The target is mycothiol acetyltransferase from Actinomycetes.

Target sequence: MSADLTFRQPHENDHARVLAALGPWWGGLKGEAGAKERALLVPRLYFQHFTTTSRLAERPDGTLAAFLIGFVSQTDPDTAYIHFVGVDPELHGQGIGRSLYEWFFGQVRGSGVRRVKCITSPQNTASRAYHARLGFEVSDVLPDYDGPGLDRVAFSRGIAA

Starting minibinder: SELTKDEREDILDDLAEEIDEFKELLKEAENGDNSEETEEYIRKAFERIMDLARRLAGNEKDAIALVFLMWRKNQ

Modelled complex:
């Protein structure tokens, strides 16, 4: 059964709530250092300048359940990008991640976007399978994408007008 | 109620991710990270894995078998 969630646009003050989730939602992996590394991916600017293409989900008691941060590319306005997605592990298995992706496709389609892109690490086989199931094309491993030894796999999906 | 195909796939995707993360937590514990906090995350992750597996398999015995098979395939 799906959780009874409310979905809304983020506000700047939601940045602190997302930061607080970056430790526990990833199982405490690599301890506080791991949480800080994940925090570098979610600077405050996303909650200042990219909120119309981003989404939060909240439980009835107001606690954070999930989020998606994305935007339309300034360089290529036909393309949108999903930057970071998180779902509270206690709510896994309810399709919340899929519904956030589907919301994003609809949201950016209205802006004339024709393609959605995102990336993951090559070792994340669950993510590669997940994105393929959502209709993304999955690239070969892209060596040194984010610098030496920082390989990525890219995902790309067309969205119909 | 019976699971739809989409619901089953959503559970499988999250279960695969949870198993990958659980393996990493165990490696940290084996490398000497035995804090109470790490032990609590391990216990909670195991419970979520079994809960997801039970939703797919319908009973404890088949849930255990499913987790074992998925553990092997993600090697």

All the structures and binding outcomes here are computational predictions, not measurements.

The first mutant is E9→N, on the binder's first helix, where the glutamate lies against the target's R133 and forms a salt bridge with it. When this mutation is introduced into the starting design, predicted binding is essentially unchanged. The asparagine still touches R133 and hydrogen bonds to it, which may make up for the lost charge pair. The mutation is not kept.

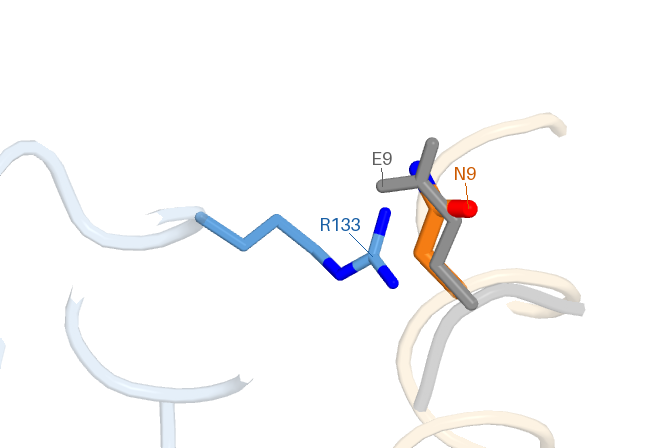
E9→N beside target R133, with the old side chain in gray, the new one in orange and the target in blue. In every panel, a dashed line is a polar contact in that particular model; the text counts only contacts that most of the models share.

Y41→M, on the second helix, replaces a ring that rests against the target's P24, G27 and G28. Once methionine is introduced, the predicted interaction weakens sharply, and the binder can no longer be placed reliably. Proline and glycines offer a shallow surface with exposed backbone, which probably suits a broad, rigid ring better than a flexible chain.

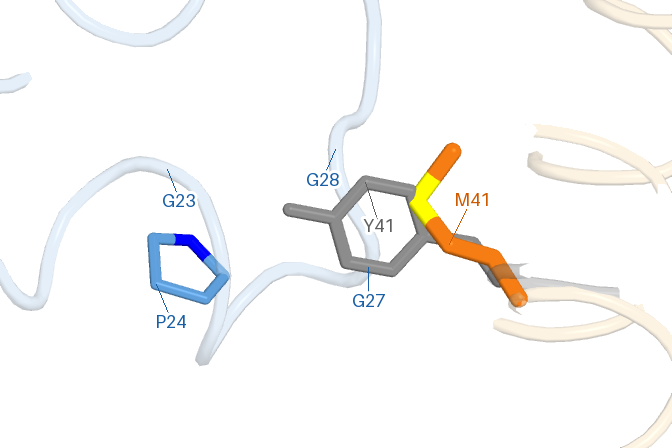
Y41→M with target G23, P24, G27 and G28.

A16→W puts a large ring on the first helix, where alanine only grazes the target's A126. In this variant, the binder's modelled hold on the target is about the same. The tryptophan makes fuller contact with A126, but that alone seems to add little, and the alanine stays.

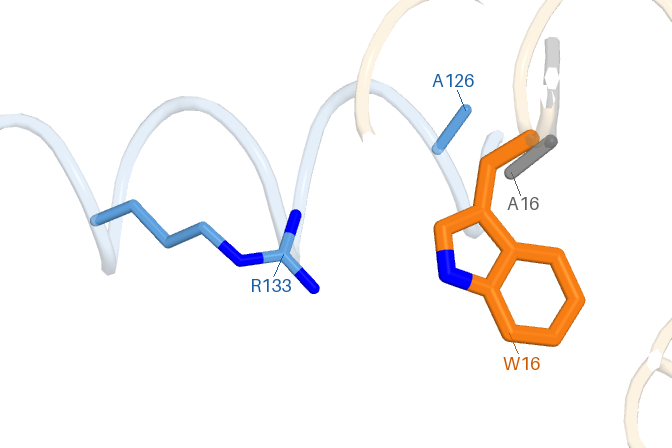
A16→W with target A126 and R133.

Y41→G removes the side chain that covers the target's P24, G27 and G28. With glycine in place, the binder is predicted to underperform the starting design, and its position on the target is uncertain. Losing the ring is the likely cause, and glycine may also loosen the helix, though the contacts do not explain why it costs less than methionine.

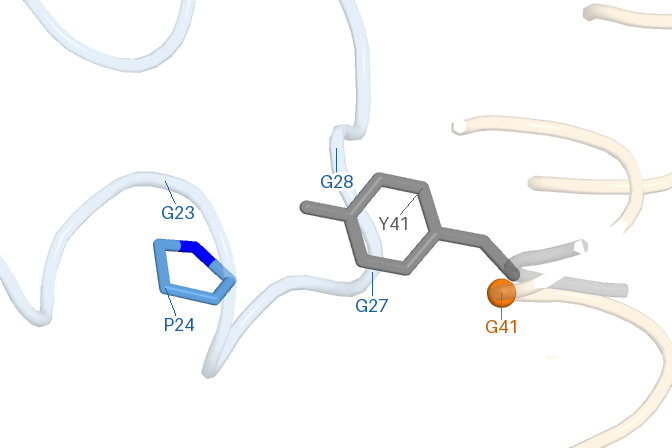
Y41→G with target G23, P24, G27 and G28.

D14→S shortens a first-helix aspartate that sits against the target's H92 and G93 and hydrogen bonds to the G93 backbone. When serine is introduced, predicted binding is weakened. The hydrogen bond and the H92 contact survive, but the packing against G93 goes, and the binder's L52 loses touch with H92. The hydrogen bond alone is apparently not enough to seat this loop well.

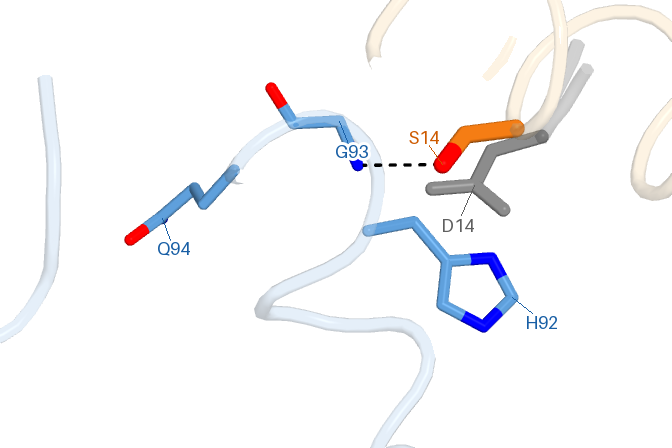
D14→S with target H92, G93 and Q94.

E28→N, toward the end of the first helix, changes a glutamate that touches the target's L29 and hydrogen bonds to the backbone of K30. Once it is introduced, the computed interaction persists much as before. The asparagine only brushes target residues G28 to K30, while the binder's Y41 gains a hydrogen bond to the backbone of target P24. The gain may offset the loss, and the starting design remains the best so far.

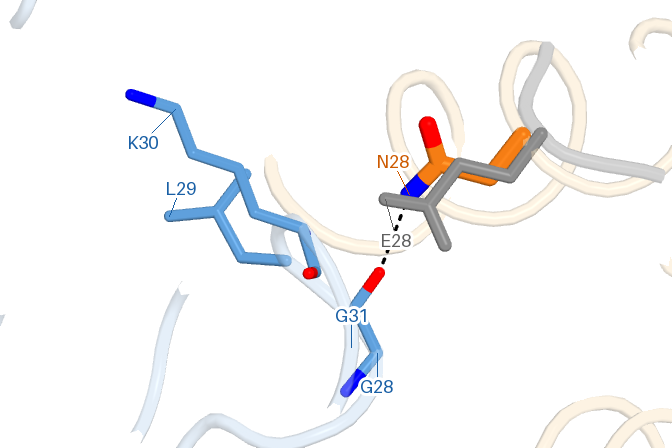
E28→N with target G28, L29, K30 and G31.

E18→K reverses the charge of a first-helix residue that lies against the target's H92 and hydrogen bonds to it. In this variant, the predicted hold is far weaker, with no dependable bound arrangement. A carboxylate can accept a hydrogen bond from histidine and lysine cannot, so the mutation probably removes a partner that H92 needs.

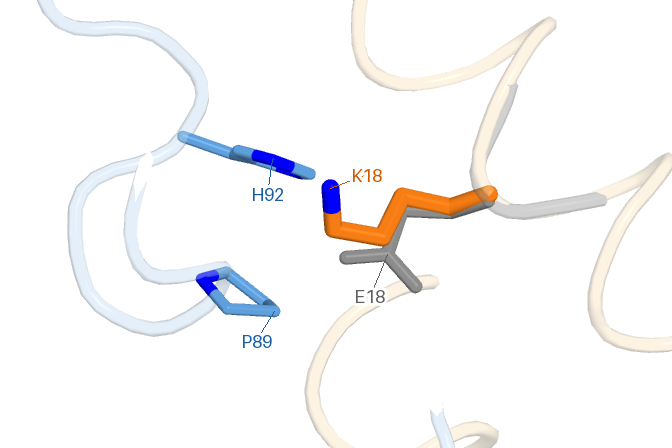
E18→K laid onto the earlier design's pose, with target P89 and H92.

D10→E adds a methylene to a first-helix aspartate that contacts the target's G95 and forms a salt bridge with R98. With glutamate in place, the binder is predicted to fall far short of the starting design, and its docking becomes uncertain. Since the charge is the same, I suspect reach: the longer chain may be unable to pair with R98 while fitting close to G95.

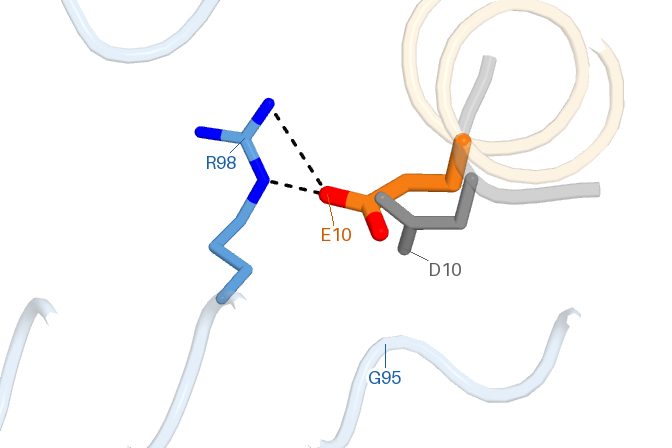
D10→E with target G95 and R98.

D14→T returns to the aspartate that meets the target's H92 and bonds to the G93 backbone. When threonine is introduced, predicted binding is greatly weakened, leaving no trustworthy complex to inspect. Like serine, it lacks the carboxylate, and its branched side chain may also crowd the loop or strain the helix, which would account for the larger loss.

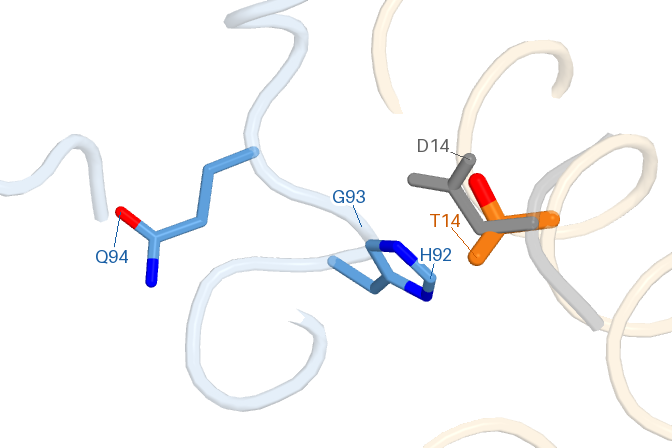
D14→T laid onto the earlier design's pose, with target H92, G93 and Q94.

L52→Q puts an amide on the second helix, where leucine leans on the target's H92. Once it is introduced, the modelled interaction weakens severely and the binder has no well-defined placement. The histidine ring may need a nonpolar neighbour on this side to complement its polar partners on the binder's first helix.

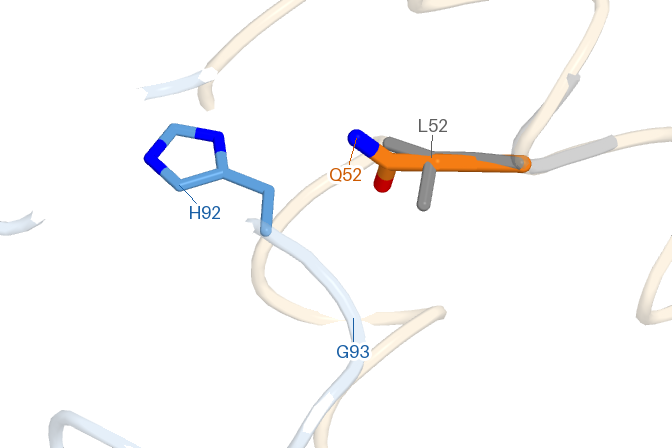
L52→Q laid onto the earlier design's pose, with target H92 and G93.

L52→F swaps the same leucine beside target H92 for an aromatic ring. In this variant, the binder's predicted hold is much weaker, and the binding mode is unresolved. Hydrophobicity alone seems insufficient, perhaps because phenylalanine is too bulky for the space that leucine fills.

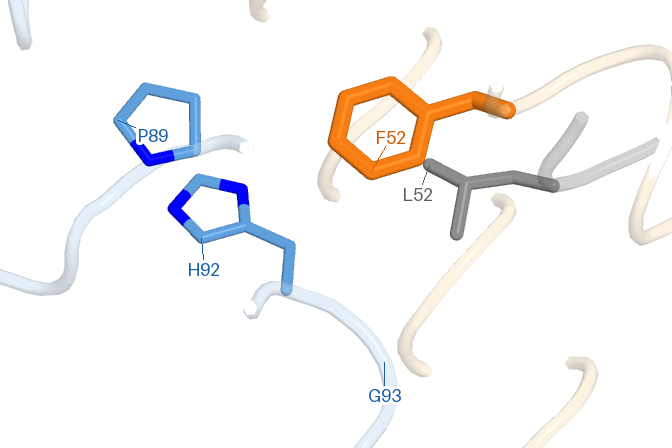
L52→F with target P89, H92 and G93.

D20→Q lengthens and neutralizes a first-helix residue that only just reaches the target's T125 and A126. With glutamine in place, the binder is predicted to outbind the starting design. The new side chain lies against target N124 and hydrogen bonds to N124, T125 and the backbone of T125 and A126. Extra reach, and an amide that both donates and accepts, probably let it engage the start of this target helix. The mutant becomes the best design so far.

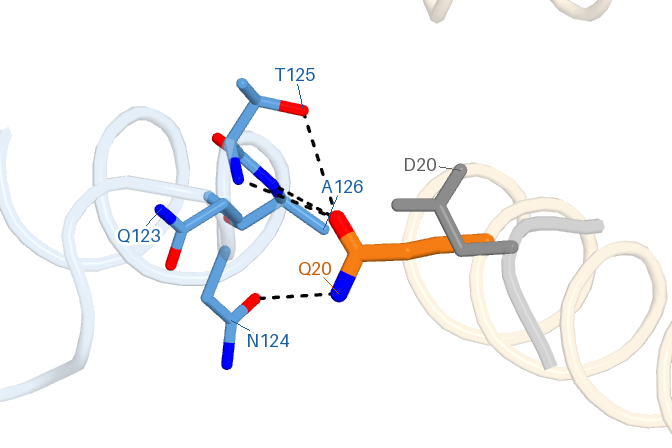
D20→Q with target Q123, N124, T125 and A126.

R48→Q, made with Q20 retained, replaces a second-helix arginine that rests on the target's P89. When it is introduced into the best design so far, predicted binding drops steeply and no reliable pose emerges. Glutamine may be too short to cover the proline, and it also gives up a positive charge near the target's E90.

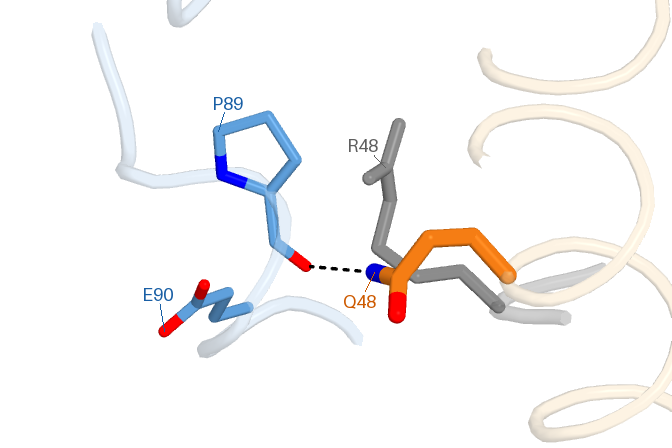
R48→Q with target P89 and E90.

L52→I exchanges the leucine against target H92 for its isomer. Once isoleucine is introduced, the computed interaction weakens greatly, and the binder's placement is in doubt. Size and hydrophobicity are nearly unchanged, so taken with glutamine and phenylalanine, this suggests that the site depends on leucine's particular shape.

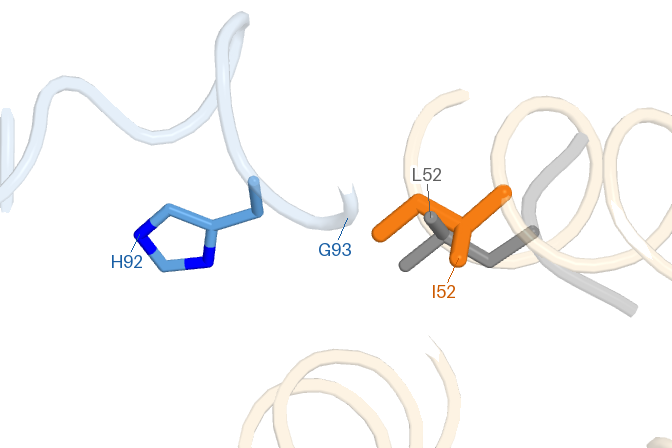
L52→I with target H92 and G93.

Y41→M is now made in the Q20 background, where the tyrosine still covers the target's P24, G27 and G28. In this variant, the modelled hold is far weaker than that of the best design so far, again without a credible pose. The hydrogen bonds from Q20 apparently cannot make up for the missing ring.

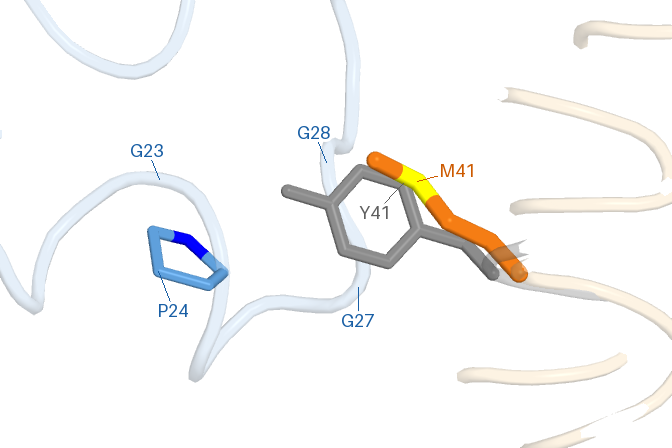
Y41→M with target G23, P24, G27 and G28.

E17→W replaces a first-helix glutamate that makes only glancing contact with the target's H92 and A126. With tryptophan in place, the binder is expected to outbind the best design so far. The indole settles against target A126 and S127, probably burying surface over these small residues that the glutamate left open. W17 is carried forward with Q20.

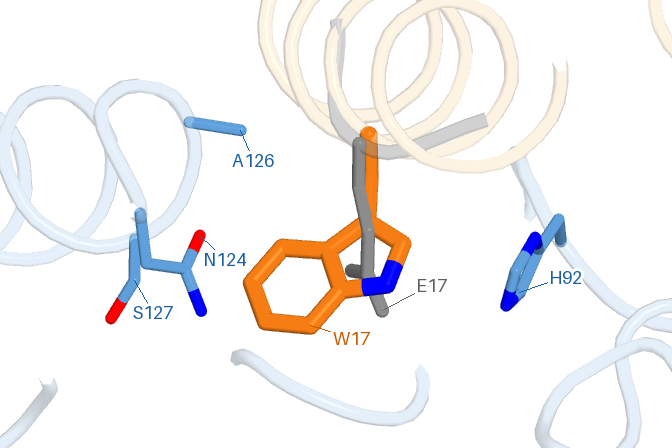
E17→W with target H92, N124, A126 and S127.

D13→Y, a helical turn from W17, changes an aspartate that touches the target's Y130 and R133 and forms a salt bridge with the arginine. When it is introduced into the best design so far, predicted binding is improved. The tyrosine gives up that salt bridge but lies across target A129, Y130 and R133. Elsewhere on the binder, W17 now reaches Y130, and D6 gains a salt bridge and a backbone hydrogen bond with R133. The benefit plausibly comes from the two rings covering this target helix together while R133 finds another acidic partner. The mutation is kept.

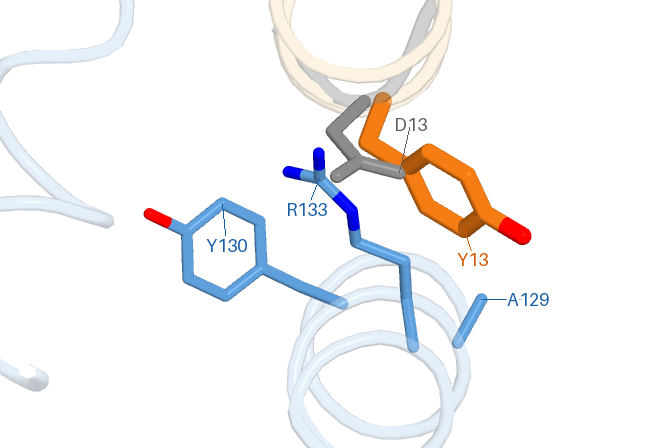
D13→Y with target A129, Y130 and R133.

The best design overall carries D20→Q, E17→W and D13→Y. Its predicted binding is far better than that of the starting design, and its interface is modelled with confidence.

Final sequence: SELTKDEREDILYDLAWEIQEFKELLKEAENGDNSEETEEYIRKAFERIMDLARRLAGNEKDAIALVFLMWRKNQ

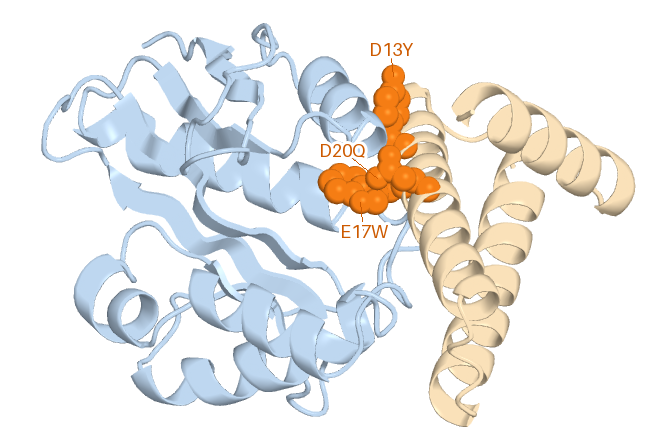
The final complex, with the target in pale blue, the binder in pale orange and the side chains that differ from the start as orange spheres.

Against this target, the predictions favor a binder that closely fits the stretch from P89 to R98. On the binder, that means aspartate at 10 for target G95 and R98, aspartate at 14 with glutamate at 18 and leucine at 52 around target H92, and arginine at 48 by target P89 and E90. They also favor tyrosine at 41, over the target's P24, G27 and G28. Every replacement tried at these positions lowers predicted binding, so avoid removing the ring, dropping or reversing the charges, or assuming that swaps as mild as D10→E and L52→I are safe.

The predicted gains lie along the target's N124 to R133, which is best met by glutamine at binder position 20 for hydrogen bonding, and by tryptophan at 17 and tyrosine at 13 to cover the helix. Placement seems to matter more than bulk, since tryptophan at 16 brings no clear benefit. Binder positions 9 and 28 look more forgiving, as each accepts asparagine with little predicted change.